# Editing a minibinder against a Brachyspira PepSY-like protein

The target is a PepSY-like domain-containing protein from Brachyspira.

Target sequence: LEVSYSQIYPSVQIWKVERDDGKFEVKLSNGAKIDFLYNGDWHSIDGEYNAVPFSALPANIASTIRNTYPQAAVIDVEKEWGNYKVKLNNFMELFISANGQLRGQKFDD

Starting binder sequence: GLRIVRYDNYTVLIFQDDTRTSVYAFNEDDDDDEGVQIYSSDDPNHIDVGGVTYDLATLTPEDLREIAERILAAQ

Computed backbone of the complex, before any changes:
Amino acid sequence: LEVSYSQIYPSVQIWKVERDDGKFEVKLSNGAKIDFLYNGDWHSIDGEYNAVPFSALPANIASTIRNTYPQAAVIDVEKEWGNYKVKLNNFMELFISANGQLRGQKFDD
Amino acid sequence: GLRIVRYDNYTVLIFQDDTRTSVYAFNEDDDDDEGVQIYSSDDPNHIDVGGVTYDLATLTPEDLREIAERILAAQ
């Protein structure tokens, strides 16, 4: 399932597209940044001054985050082999498997 | 999402969302890391290039190559 940049941030324009480290880096007008793999799937979303909306994540991943830290916002997310590394505004980093299982968490200031 | 096509010495990225289609090209013969926007449309379902209209929902690899050719030729 492919997720469009505008499904993540509905009101943004693409500011620039660059090649970086074997990926395509898309910089958006709100300051957020999305890296895409050469197959077109997103690899990472860096919200910068913006929360990464839970709607950008599969429902099971979003549910795990909300159950773990109901008050926290997502500020950065990265996918690797279907697993999710999620940074929250409370300085926690969560490691969540593709099926939504919380595999670990650590403090990441 | 994003579709990526290699065409001649170019890599072409086609961004399609619910409201727009945008196309960026990289010249592989240059060391330029910044893509050039070569197309933008308010119609997310179609690209109209040089009098030919393509339905984005049914694009084939050949259609993507033709679209890239026509857009790059217009530059």

All structures and binding changes here are predictions from a computational model, not measurements.

## Design 1: D33->E and E34->P

In a loop of the starting binder, D33 makes a backbone hydrogen bond with target R19, while E34 rests against target K16, near the like-charged E18. Is predicted binding better after D33->E and E34->P?

Result: No, it is about unchanged, so the starting binder remains the current lead. E33 makes no steady contact, and P34 only grazes the target. Hydrogen bonds from binder D17 and R20 also disappear. The contacts do not explain why these losses cost so little.

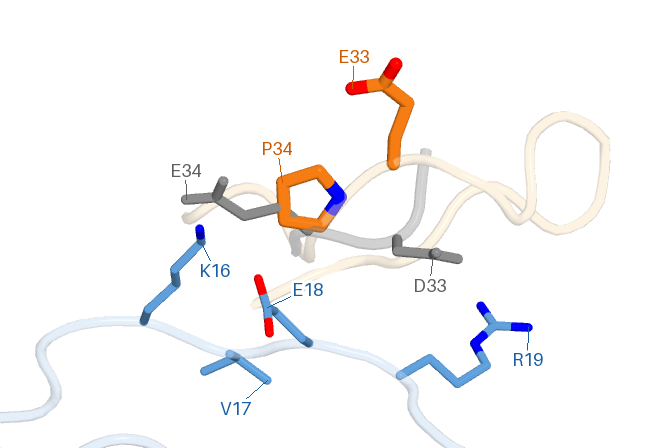
D33->E and E34->P beside target K16, V17, E18 and R19, with old side chains gray, new ones orange and target residues blue. Dashes in these pictures mark polar contacts in a single prediction; a bond that most other predictions lack is treated as absent in the text.

## Design 2: Y24->M

Y24, on the binder's third strand, lies against target I14 and V17. Would a Y24->M variant be expected to beat the current lead?

Result: Probably not; it would fall short. M24 keeps V17 but loses I14. A broad ring likely spans these two hydrophobic residues better than a slender, flexible chain.

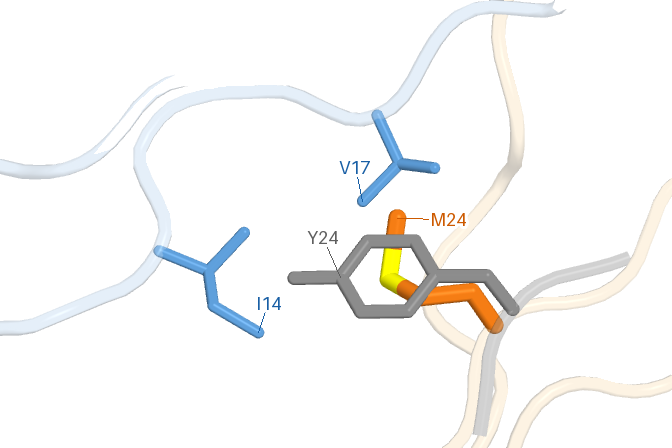
Y24->M with target I14 and V17.

## Design 3: L13->N and E34->L

L13, on the binder's second strand, contacts target F24, and binder E34 contacts target K16. What is the net effect of L13->N and E34->L?

Result: A large predicted loss in binding. The model cannot place the binder with confidence. Putting a polar amide against a phenyl ring and a hydrocarbon beside a lysine could both be costly.

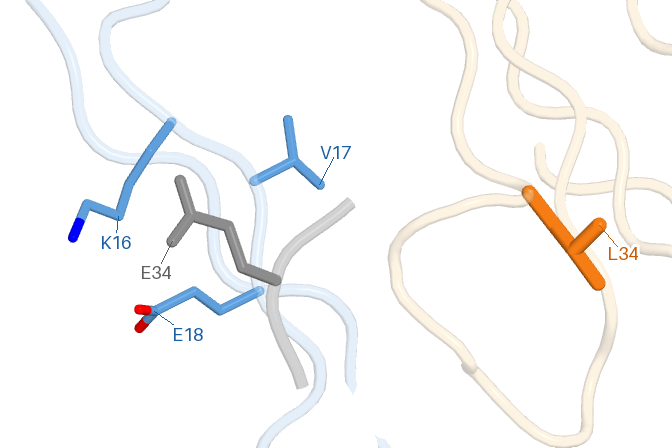
E34->L, laid onto the earlier design's pose, with target K16, V17 and E18.

## Design 4: R20->T and E34->W

Binder loop residue R20 lies against target Y5 and hydrogen-bonds to the V12 backbone, while binder E34 meets target K16. Do R20->T and E34->W leave binding better or worse?

Result: Far worse, by prediction, with no reliable binding arrangement. Threonine lacks arginine's reach, and tryptophan adds bulk at a charged site, but their effects cannot be separated.

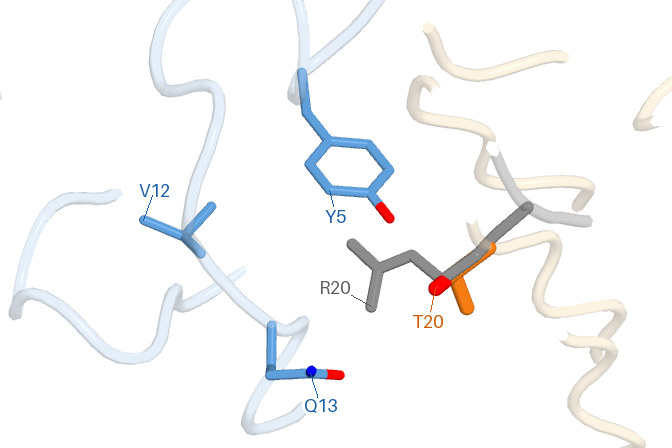
R20->T, laid onto the earlier design's pose, with target Y5, V12 and Q13.

## Design 5: L13->R and D17->H

Binder L13 touches target F24, and binder loop residue D17 hydrogen-bonds to S6 in a target helix. Is the combination of L13->R and D17->H favourable or unfavourable?

Result: Strongly unfavourable for predicted binding. The binder's placement becomes uncertain. A charge may be poorly tolerated against target F24, though the histidine could also contribute.

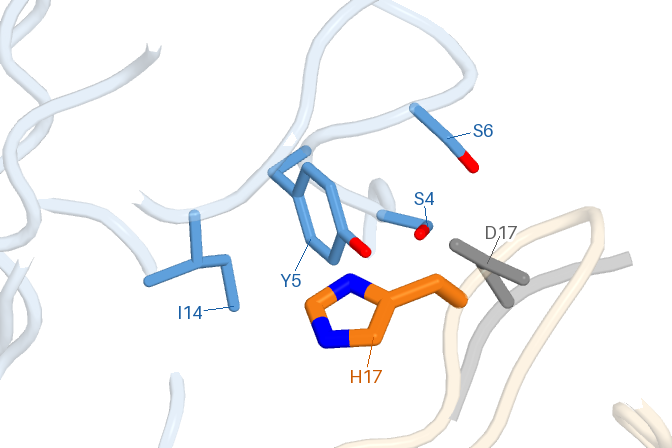
D17->H, laid onto the earlier design's pose, with target S4, Y5, S6 and I14.

## Design 6: L13->Y and Q16->T

On the binder's second strand, L13 meets target F24 and Q16 only brushes target S4. Is binding better after L13->Y and Q16->T?

Result: No, it is predicted to be much worse, and no dependable complex emerges. Asparagine, arginine and tyrosine at binder position 13 all accompany large losses. This suggests a need for a compact hydrophobic side chain, although each comes with a second edit.

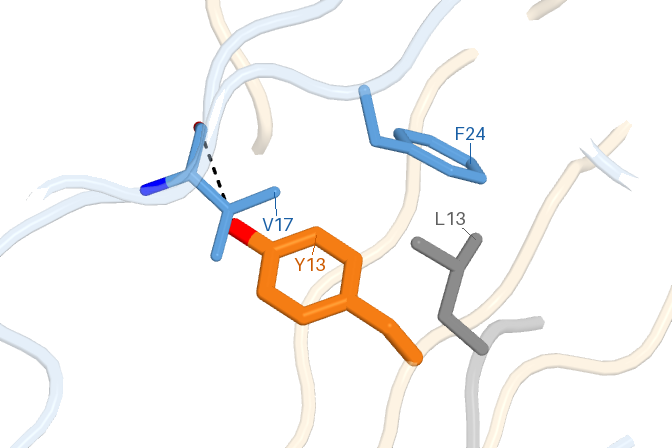
L13->Y with target V17 and F24.

## Design 7: E34->D

Binder E34 rests against target K16, with its negative charge close to target E18. Would E34->D alone be expected to beat the current lead?

Result: Most likely, yes, and this design becomes the current lead. D34 forms a salt bridge with target K16, though it remains near E18. The shorter side chain may position its carboxylate better for the lysine.

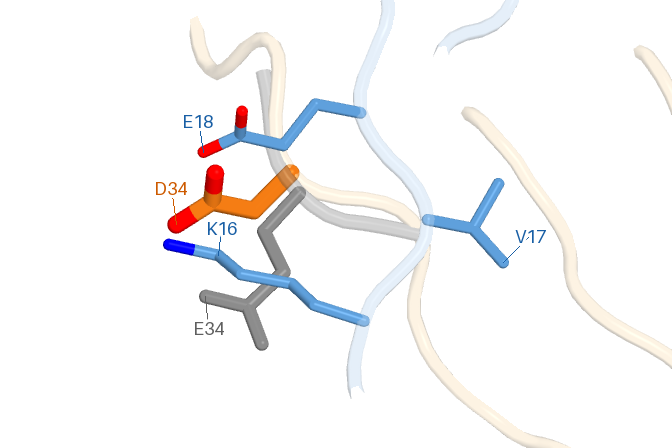
E34->D with target K16, V17 and E18.

## Design 8: I4->V and D17->S

I4, on the binder's first strand, contacts target F24 and Y38. Binder D17 now touches target Y5 and S6 and hydrogen-bonds to Y5. What is the net effect of I4->V and D17->S?

Result: A predicted gain in binding, and both edits are carried forward. V4 keeps only target F24, S17 simply rests on target Y5, and binder T11 gains contact with F24. With both edited residues touching less, the contacts offer no clear explanation, and neither edit can take the credit alone.

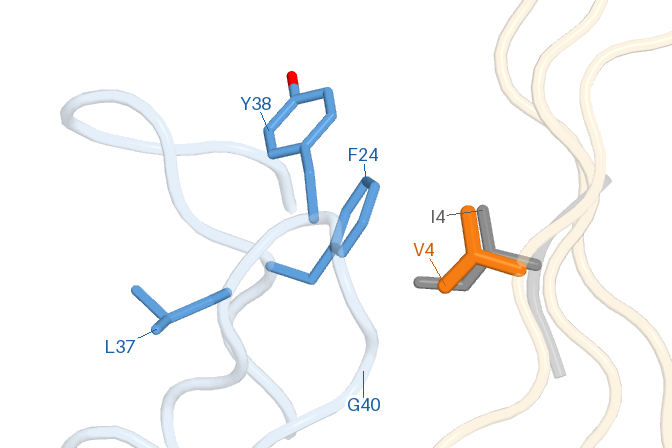
I4->V with target F24, L37, Y38 and G40.

## Design 9: F15->W and D34->L

F15, on the binder's second strand, nestles among target Y5, I14, V17 and V26. Binder D34 pairs with target K16. Do F15->W and D34->L leave binding better or worse?

Result: Much worse, the model predicts. The binder shifts, rearranging contacts elsewhere. W15 hydrogen-bonds to the target V12 backbone and touches I14, L28 and F36, leaving Y5, V17 and V26. L34 cannot form the salt bridge. Tryptophan may be too large for the original pocket, but either edit could drive the loss.

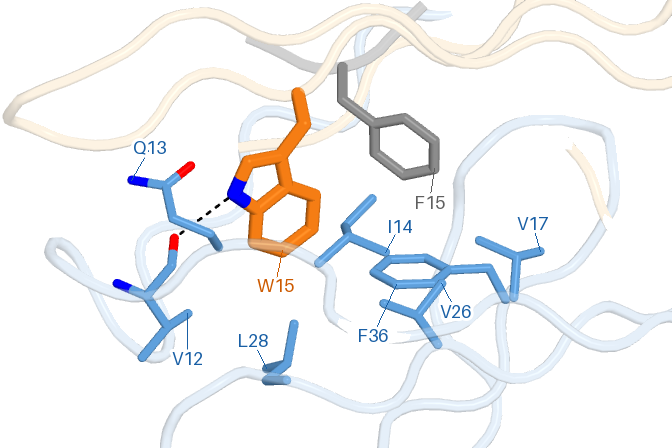
F15->W with target V12, Q13, I14, V17, V26, L28 and F36.

## Design 10: S22->Y and D34->Y

S22, on the binder's third strand, just reaches target I14, while binder D34 makes its salt bridge to target K16. Are S22->Y and D34->Y together favourable or unfavourable?

Result: Unfavourable for predicted binding. Y22 lies against target Y5 and I14, and Y34 touches K16 without a charge pair. The added packing may not repay the lost salt bridge, or one of the rings may fit poorly.

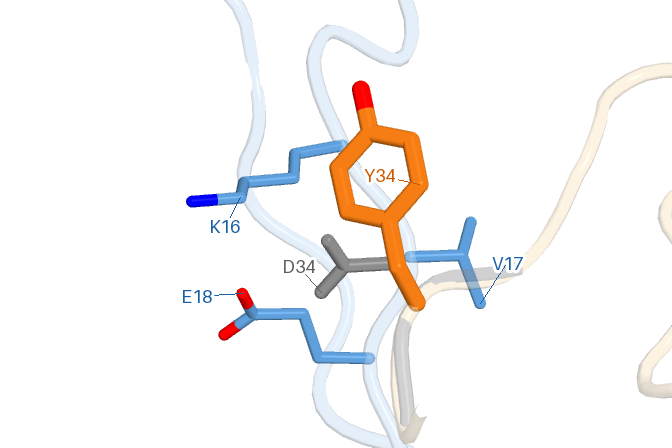
D34->Y with target K16, V17 and E18.

## Design 11: R3->M and Y24->E

R3, on the binder's first strand, has no steady target contact, while binder Y24 covers target I14 and V17. Is binding better after R3->M and Y24->E?

Result: No, it is predicted to be far worse, with no trustworthy placement. A carboxylate against two hydrophobic residues is the likelier cause, though R3->M is not tested alone.

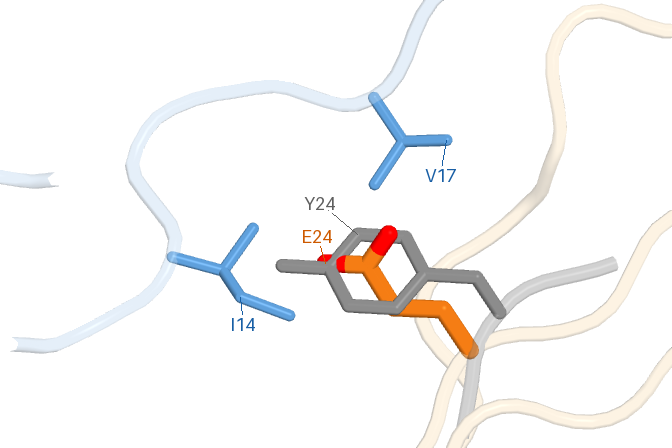
Y24->E with target I14 and V17.

## Design 12: L2->T

L2, on the binder's first strand, touches target F36 and G40 and shares a backbone hydrogen bond with G40. Would an L2->T variant be expected to beat the current lead?

Result: Probably not; it would bind less well. T2 only skims this patch and loses the hydrogen bond, although binder D32 gains one to target R19. Threonine is probably too short and polar to replace leucine against target F36.

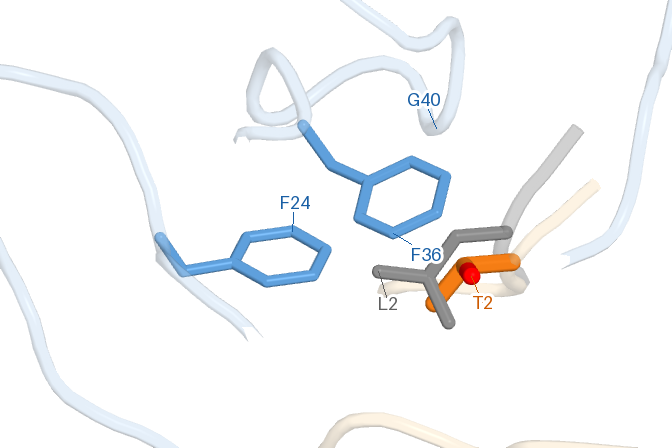
L2->T with target F24, F36 and G40.

## Design 13: F15->M and Y24->Q

Binder F15 and Y24 both contact target I14 and V17, and F15 also reaches Y5 and V26. What is the net effect of F15->M and Y24->Q?

Result: A large loss in predicted binding. The model finds no convincing complex. Removing both rings probably leaves the target's hydrophobic patch poorly covered, consistent with Design 2.

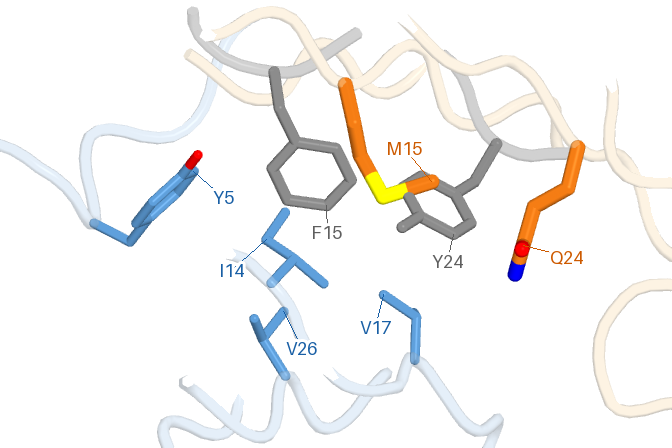
F15->M and Y24->Q with target Y5, I14, V17 and V26.

## Design 14: F26->L

F26, on the binder's third strand, lies across target V17, E18, R19 and F24. Does F26->L leave binding better or worse?

Result: Neither; predicted binding looks about equal, and the edit is not kept. L26 retains target E18 and F24, while binder E28 gains a hydrogen bond to target Y38. A smaller hydrophobic side chain seems sufficient, perhaps helped by that new bond.

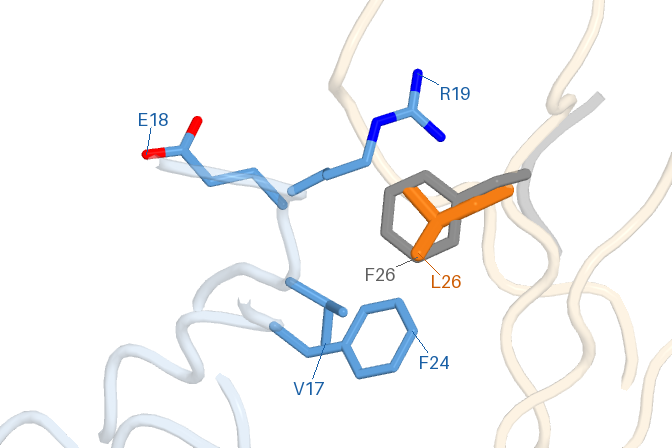
F26->L with target V17, E18, R19 and F24.

## Design 15: V4->I and S22->Q

Binder V4 contacts target F24, and binder S22 makes only glancing contact with target I14. Are V4->I and S22->Q together favourable or unfavourable?

Result: Favourable for predicted binding, making this the current lead. I4, the original residue, regains target Y38. Q22 lies against target I14 and hydrogen-bonds to its backbone. Binder D18 gains contact with target P10 and hydrogen bonds to S11, while binder L2 loses its packing with target G40 and T11 with F24. Glutamine's reach and the new polar contacts plausibly help, but neither edit is isolated.

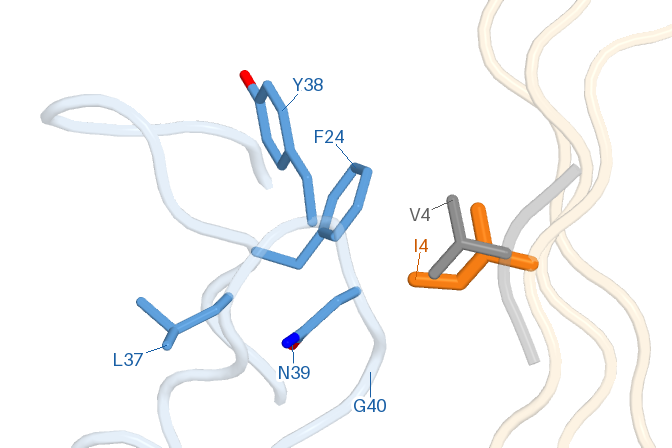
V4->I with target F24, L37, Y38, N39 and G40.

## Design 16: F15->E and D33->T

Binder F15 sits among target Y5, I14, V17 and V26, and binder D33 bonds backbone to backbone with target R19. Is binding better after F15->E and D33->T?

Result: No, the prediction is far worse, and the binder has no well-defined position. Burying a charge in the hydrophobic pocket is the likelier problem, since Design 1 loses the D33 bond at little apparent cost.

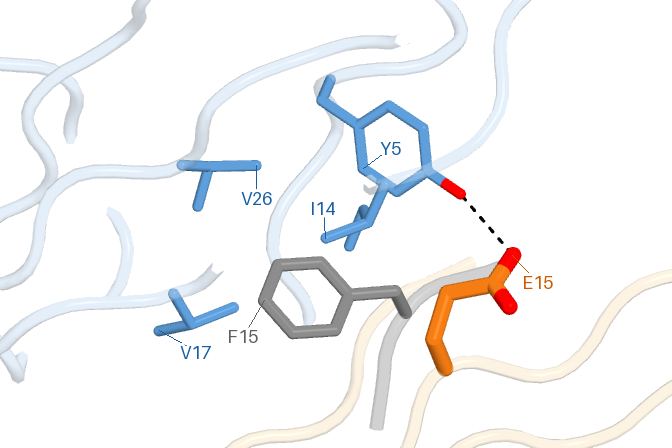
F15->E with target Y5, I14, V17 and V26.

## Design 17: D34->N

In the current lead, binder D34 sits near the like-charged target E18 and no longer shows a salt bridge to K16. Would D34->N be expected to improve on it?

Result: Probably not; they would be about even, so D34 stays. N34 barely reaches target K16, V17 and E18. With no salt bridge left to lose, the charge may matter little here.

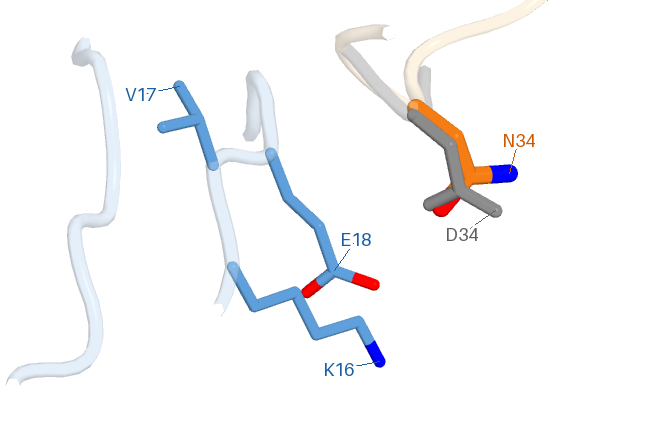
D34->N with target K16, V17 and E18.

## What this target wants from a binder

The best design is Design 15, which differs from the start by D17->S, S22->Q and E34->D. It is predicted to bind far better than the starting binder, with a confidently modelled interface.

Final binder sequence: GLRIVRYDNYTVLIFQSDTRTQVYAFNEDDDDDDGVQIYSSDDPNHIDVGGVTYDLATLTPEDLREIAERILAAQ

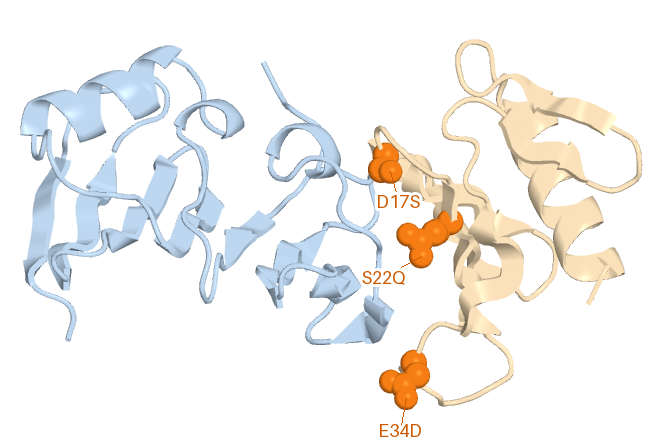
The whole final complex, with the target pale blue, the binder pale orange and side chains that differ from the start as orange spheres.

The predictions favor a hydrophobic centre: binder F15 among target Y5, I14, V17 and V26, with binder Y24 spanning target I14 and V17. Beside it, they favor binder L13 against target F24 and L2 against target F36. Single edits support Y24 and L2, while the case for F15 and L13 rests on paired edits. Binder position 26 accepts phenylalanine or leucine, and position 4 carries isoleucine or valine in improved designs.

Around the edge, the best model has small S17 against target Y5, with binder Q22 and D18 hydrogen-bonding to target I14 and S11. Binder E28 forms a salt bridge with target R19, and binder D33 and G35 pair with the target backbone at R19 and V17. At binder position 34, the predictions favor a short polar residue, either aspartate or asparagine.

They weigh against charged or polar replacements at binder positions 2, 13, 15 and 24 and against giving up the ring at 24. Less certainly, they disfavor larger rings at 13 and 15 and bulky hydrophobic side chains at 34.